# Interface edits in a minibinder against a plasmid stabilization protein

A tyrosine on a strand near the target's N-terminus is surrounded by residues from the tail of a 90-residue minibinder. The target is a plasmid stabilization protein from unclassified Candidatus Omnitrophota, or possibly one domain of it. All structures and binding outcomes here are computed predictions, with none measured experimentally.

Target sequence: MKKYQVYLTRTAQKDYDRIRDEKLRRGVNRVIEKIQEDPYQFKRLTGPLSYLHSAKTFSFRVLYQIHDKKLIIFVISIEHRKNVYRY

Starting binder: SADENLLALLDWLRQTGQITEKQYRKVRRMLLRAIKAGTEEAFLEVIAYLEKVVKEPKAFIFARDKILIYIVTQLPGVPYEKYFVPLGAQ

In silico complex, binder last:
Amino acid sequence: MKKYQVYLTRTAQKDYDRIRDEKLRRGVNRVIEKIQEDPYQFKRLTGPLSYLHSAKTFSFRVLYQIHDKKLIIFVISIEHRKNVYRY
Amino acid sequence: SADENLLALLDWLRQTGQITEKQYRKVRRMLLRAIKAGTEEAFLEVIAYLEKVVKEPKAFIFARDKILIYIVTQLPGVPYEKYFVPLGAQ
């Protein structure tokens, strides 16, 4: 099975570090694991940035880009769903 | 293509009002020259310009990160760890 390696932007790392609630952290970790297993299962953005994918938890949206040739995922942001910047 | 995705970023900045039409035309020329040059330094100059002109810090950070992804994936000899944090790093 293919397993994608994940890199976080420094912004995404800071976003992740700000999540102090362990249940919320576990939810984000679970979504990242699902992305690693099959990055194409989550929908693309619409518009000019449609090469990006968005995976949602109850509380967070994880924005990421797939670099398929090297089996790499770039996690760009981890934002609380109430505060998501509209792209 | 990777180039087209990067140019689409500038379209997004214009569409969202983050840069003016004049700034869009200037940075598009800068980005096209950077793509042709294929050097990390040329792309960092594009980022520096965007930092000065993009209205919202979040929009700038988003644009910067897309350019950094282009640098590490498209240019030879730039390690991913220069700009990105691997999952599971200590």

Each design edits the running best, initially the starting binder. Residues belong to the binder unless marked as the target's.

## Phe84Tyr + Leu87Gln

In the tail, Phe84 lies against target Tyr7, Leu8, Thr9 and Phe74, while Leu87 pairs its backbone with target Val6 and touches target Val6 and Leu8. Predicted binding after these edits is sharply reduced. Gln87 keeps those contacts, but Tyr84 loses target Leu8. Both edits add polarity against largely nonpolar surfaces, a plausible cost that this design cannot apportion.

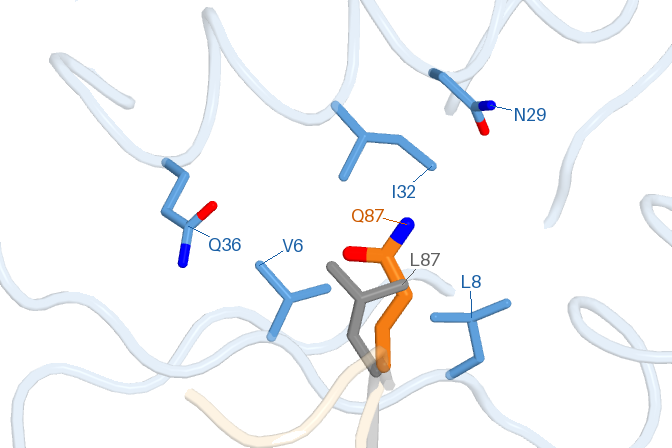
Leu87Gln near target Val6, Leu8 and Ile32, with the old side chain gray, the new one orange and target residues blue. Each close-up shows one of several predicted models, with close polar atoms joined by dashes; the text counts only contacts that most of the models share.

## Tyr80Phe

Tyr80, also in the tail, touches target Tyr7 and Ile72. The binder with Tyr80Phe is predicted to be comparable to the running best, which stays in place. Phe80 additionally reaches target Lys70 and Phe74, while Lys82 loses a backbone hydrogen bond to target Arg10. The hydroxyl appears dispensable.

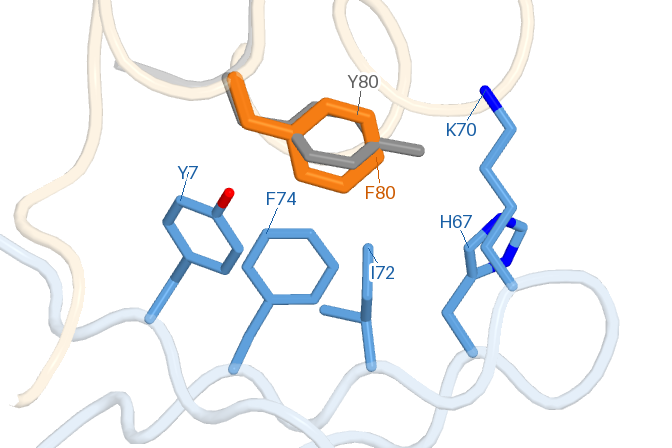
Tyr80Phe beside target Tyr7, Lys70, Ile72 and Phe74.

## Pro86Leu

Pro86 rests on target Tyr7, between two tail residues that pair their backbones with the target strand. Variant Pro86Leu behaves as an improved binder in the prediction and is carried forward. Leu86 touches the same tyrosine, and Val85 loses target Gln13, so the contacts do not explain the gain. Leucine may adopt a strand-like backbone more readily than proline.

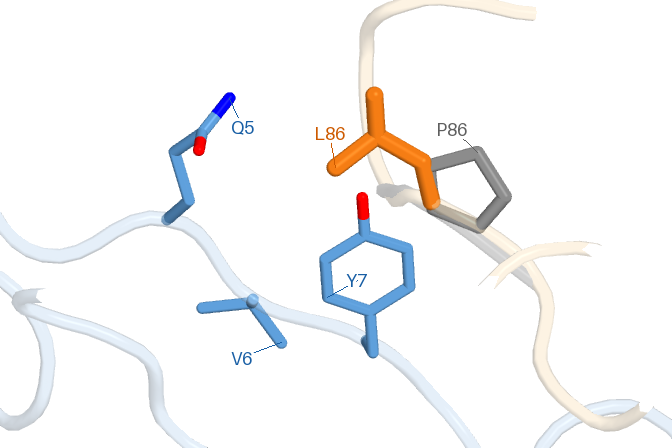
Pro86Leu beside target Gln5, Val6 and Tyr7.

## Phe84His

Phe84 occupies the patch formed by target Tyr7, Leu8, Thr9 and Phe74. Phe84His is expected to weaken the complex greatly. The binder can no longer be placed reliably, suggesting that a smaller, polar ring is a poor substitute for the hydrophobic phenyl group.

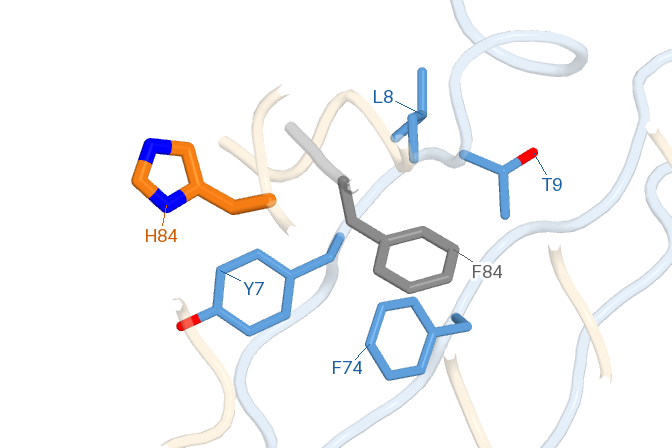
Phe84His with target Tyr7, Leu8, Thr9 and Phe74.

## Asn5Val + Thr73Asn

Asn5, in helix 1, touches target Tyr51 and makes a backbone hydrogen bond with it. Thr73, in helix 4, meets target His67 and Phe74. The pair is predicted to be a major setback. Both new residues keep their neighbors, and Tyr80 gains a hydrogen bond to target Lys70, but the bond to target Tyr51 disappears. That loss, or a more polar group beside target Phe74, could be responsible.

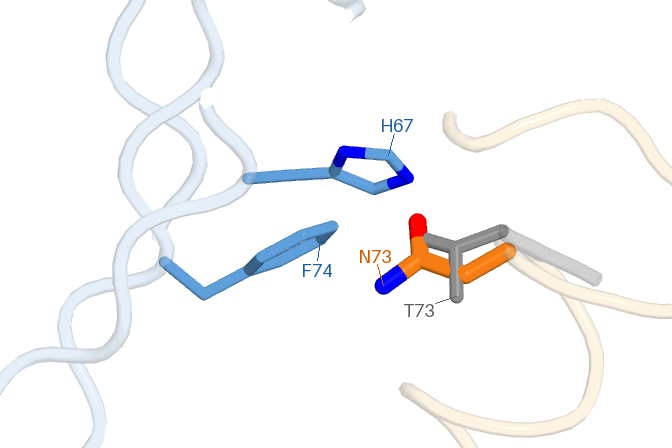
Thr73Asn beside target His67 and Phe74.

## Leu68Phe + Tyr80Pro

Leu68, in helix 4, has no persistent target contact, and Tyr80 touches target Tyr7 and Ile72. With these edits, predicted binding improves, and both join the running best. Phe68 still lacks a steady partner on the target, Pro80 retains only target Tyr7, and Val72 gains a backbone hydrogen bond to target Lys70. Proline may stiffen the loop, or phenylalanine may adjust the binder's internal packing, but neither effect is isolated.

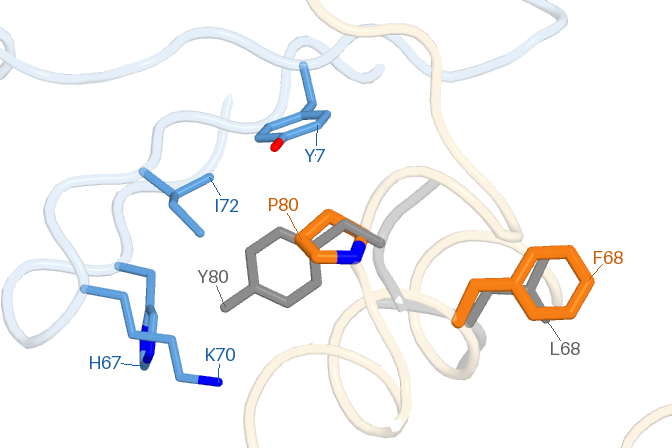
Leu68Phe + Tyr80Pro with target Tyr7, His67, Lys70 and Ile72.

## Lys58Leu

Lys58, in helix 4, forms a salt bridge with target Glu79 and leans on target Tyr85. Modelled binding after Lys58Leu is severely reduced, and no dependable bound arrangement emerges. Leucine offers hydrocarbon but cannot pair with glutamate, so the missing charge is a likely cause.

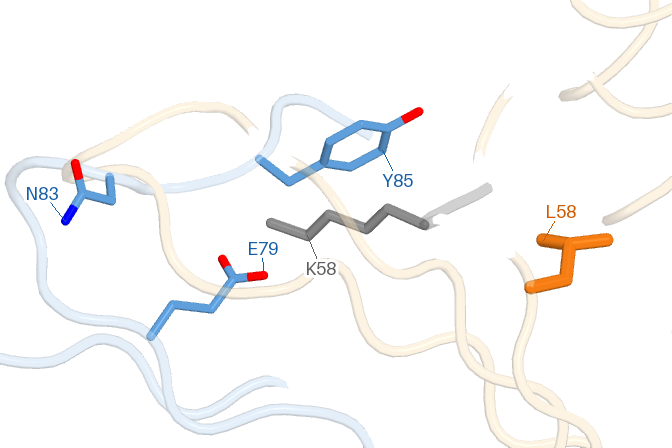
Lys58Leu overlaid on the earlier design's pose, near target Glu79, Asn83 and Tyr85.

## Asn5Arg + Thr73Ile

Asn5 sits against target Tyr51, and Thr73 against target His67 and Phe74. The binder with both edits is a far weaker predicted hit than the running best. Its position on the target is too uncertain to assign contacts. Either a long, charged arginine or a bulkier isoleucine might fit poorly where a small polar residue stood.

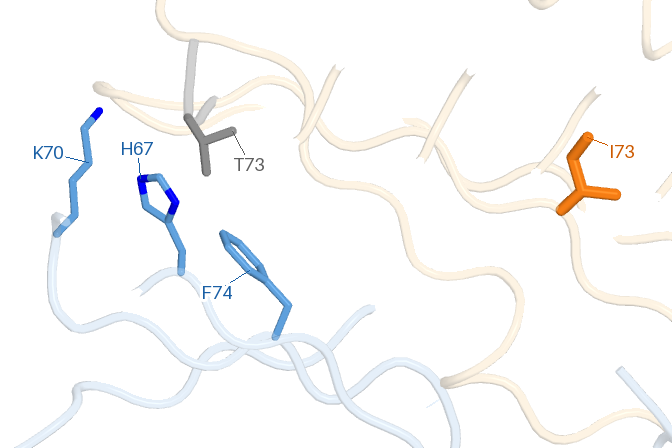
Thr73Ile overlaid on the earlier design's pose, near target His67, Lys70 and Phe74.

## Phe62Asp

From helix 4, Phe62 reaches a hydrophobic cluster of target Leu49, Leu52, Ile76 and Tyr87. Variant Phe62Asp is modelled as a badly compromised binder. Asp62 makes no lasting contact, Trp12 loses target Tyr85 and Tyr87, and the Lys58 salt bridge breaks. A short carboxylate probably cannot fill this greasy site and is costly to bury, loosening nearby contacts too.

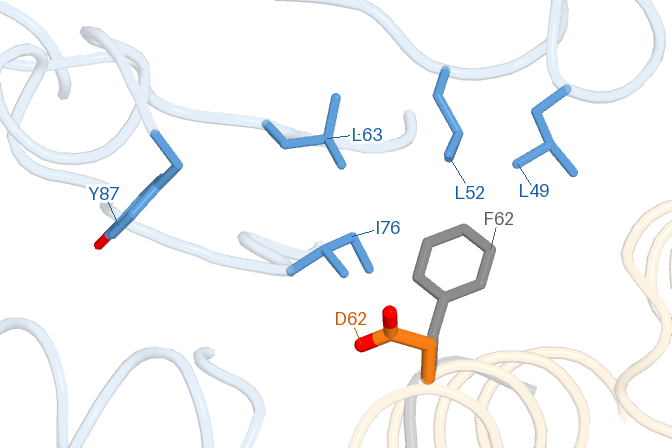
Phe62Asp with target Leu49, Leu52, Leu63, Ile76 and Tyr87.

## Phe84Tyr

Phe84, against target Tyr7, Leu8, Thr9 and Phe74, now gains a hydroxyl with no accompanying edit. This is expected to weaken the complex substantially. Tyr84 keeps the same partners, and Asp65 even gains a hydrogen bond to target Thr11, so the contacts leave the result unexplained. The hydroxyl may be crowded or cut off from water.

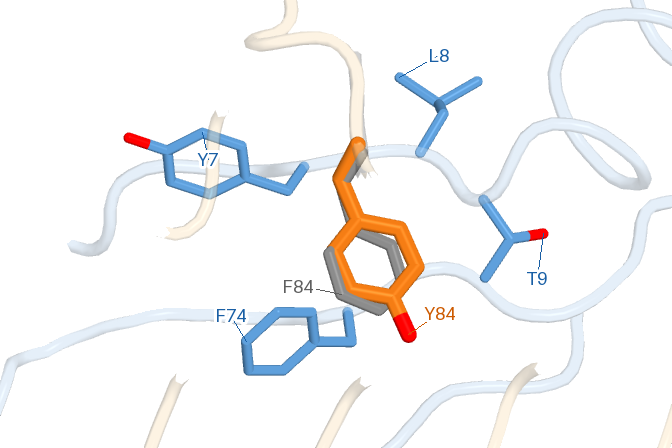
Phe84Tyr with target Tyr7, Leu8, Thr9 and Phe74.

## Thr73Tyr

Thr73 touches both target His67 and Phe74 from helix 4. Thr73Tyr is likely a large setback for predicted binding. Tyr73 keeps target His67 but loses target Phe74, and Lys58 slips off target Tyr85. The ring may be too large to sit where threonine does.

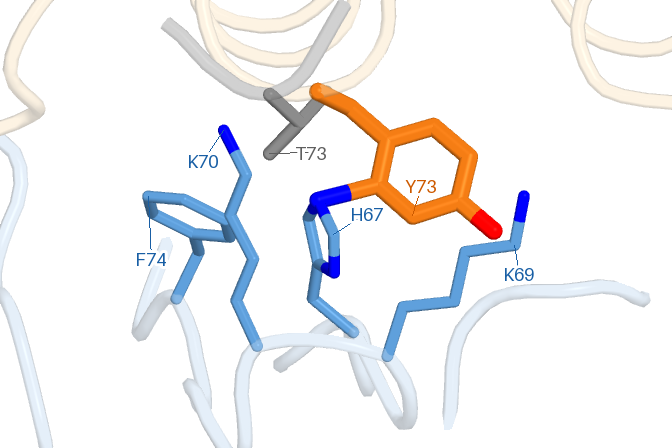
Thr73Tyr near target His67, Lys70 and Phe74.

## Gln15Met + Leu87Ile

Gln15, in helix 1, only grazes target Pro48, while Leu87 lies on target Val6 and Leu8. With these edits, predicted binding worsens. Met15 settles onto target Pro48, and Ile87 keeps its backbone pairing and adds target Ile32, but the Lys58 salt bridge is lost. That loss may outweigh the added packing, though which edit causes it is unresolved.

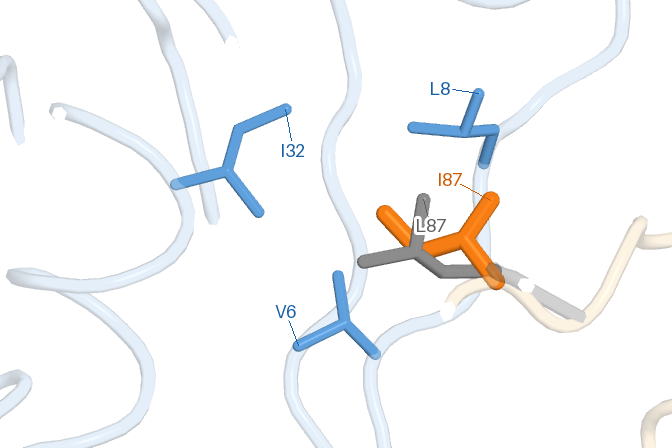
Leu87Ile beside target Val6, Leu8 and Ile32.

## Phe84Leu

An aliphatic side chain replaces the ring that meets target Tyr7, Leu8, Thr9 and Phe74. Computed binding after Phe84Leu is about unchanged, and the running best keeps phenylalanine. Leu84 touches the same residues, with gains and losses elsewhere. Set against tyrosine and histidine, this suggests that nonpolar character matters more here than aromaticity.

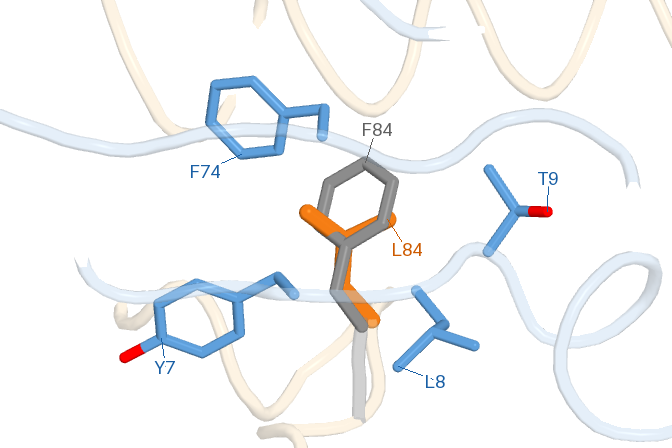
Phe84Leu with target Tyr7, Leu8, Thr9 and Phe74.

## Lys58Met + Val85Ile

Lys58 engages target Glu79 and Tyr85, and Val85 pairs its backbone with target Leu8. The binder with both edits is predicted to be much weaker than the running best and has no trustworthy placement. Methionine approximates lysine's shape without its charge, so the result echoes Lys58Leu, although Ile85 may contribute.

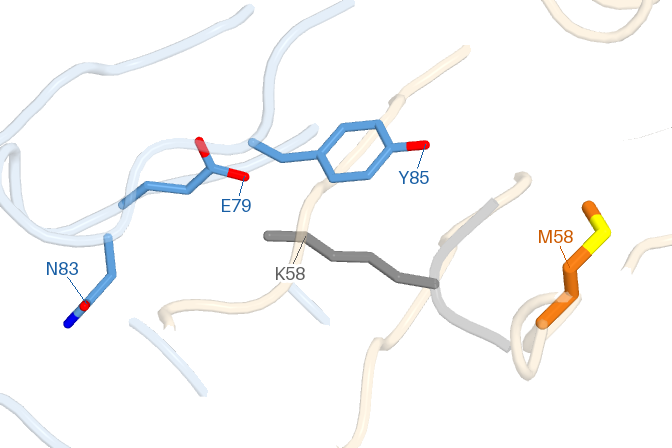
Lys58Met overlaid on the earlier design's pose, near target Glu79, Asn83 and Tyr85.

## Phe84Asn

Phe84 bridges target Phe74 and the target segment from Tyr7 to Thr9. Variant Phe84Asn behaves as a severely compromised binder in the prediction. Asn84 merely brushes target Leu8, Thr9 and Arg10, and Ile69 loses target Gln65. The amide seems both too small and too polar for this patch.

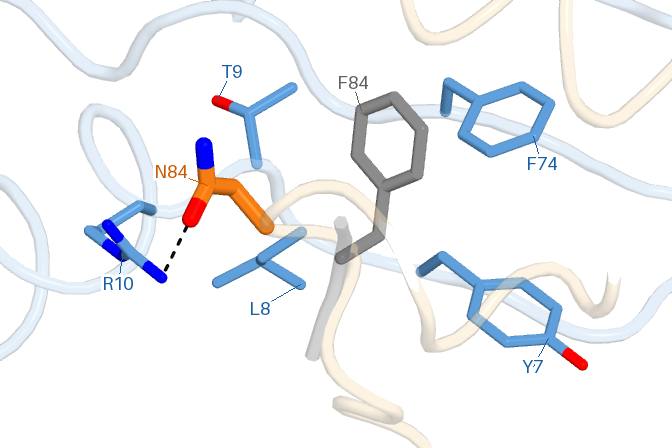
Phe84Asn with target Tyr7, Leu8, Thr9, Arg10 and Phe74.

## Lys66Leu + Gln74Glu

In helix 4, Lys66 touches target Tyr51 and Leu52 and hydrogen-bonds to target Gln65, while Gln74 skims target His67. The pair is expected to strengthen the complex and is carried forward. Leu66 gives up target Tyr51 and the hydrogen bond, keeps target Leu52 and gains target Ile76. Glu74 remains peripheral. Elsewhere, Phe62 reaches target Leu63, Gln15 meets target Pro48, and Glu56 hydrogen-bonds to target Tyr85. Leucine plausibly extends the hydrophobic cluster around Phe62, but the added negative charge could also suit this basic target, so the credit cannot be divided.

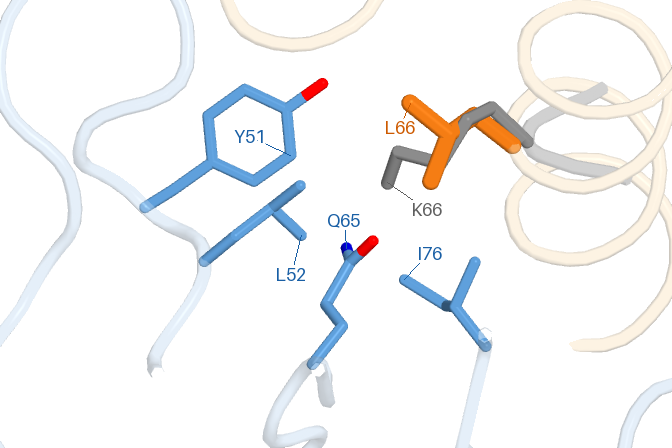
Lys66Leu with target Tyr51, Leu52, Gln65 and Ile76.

## What the target wants from a binder

The overall best design carries Lys66Leu + Leu68Phe + Gln74Glu + Tyr80Pro + Pro86Leu. It is predicted to bind far better than the start, with a confidently modelled interface.

Final binder: SADENLLALLDWLRQTGQITEKQYRKVRRMLLRAIKAGTEEAFLEVIAYLEKVVKEPKAFIFARDLIFIYIVTELPGVPPEKYFVLLGAQ

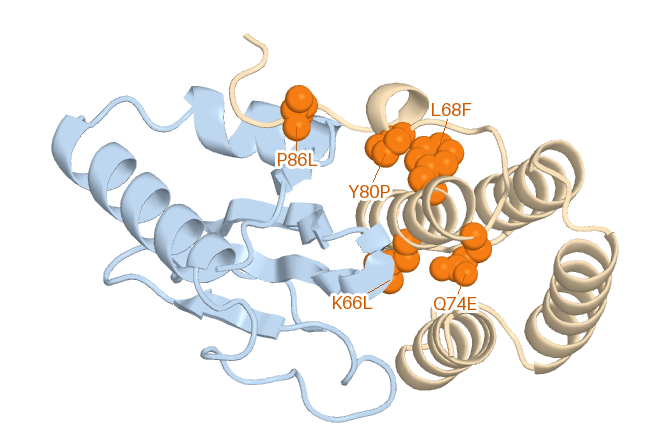
The final complex, with the target pale blue, the binder pale orange and side chains that differ from the start as orange spheres.

The predictions favor a tail that runs along the target's N-terminal strand, with the backbones of Val85 and Leu87 bonded to target Leu8 and Val6, respectively. Position 84 needs a sizeable nonpolar side chain, either phenylalanine or leucine. Beside target Tyr7, leucine is preferred to proline at 86, whereas position 80 is more tolerant.

On helix 4, they favor Phe62 in the hydrophobic cluster around target Leu49, Leu52 and Ile76, a positive Lys58 facing target Glu79, and compact Thr73 against target His67 and Phe74. Leu66 is supported only together with Glu74, and Pro80 only with Phe68. Trp12 and Ile69 add nonpolar packing, although neither is varied, and Asn5 is best left against target Tyr51 on the evidence of paired edits.

The predictions argue against polar groups at 84, aspartate at 62, an uncharged residue at 58 and a bulky ring at 73. Extra contacts alone do not ensure better predicted binding, particularly when the salt bridge to target Glu79 is lost.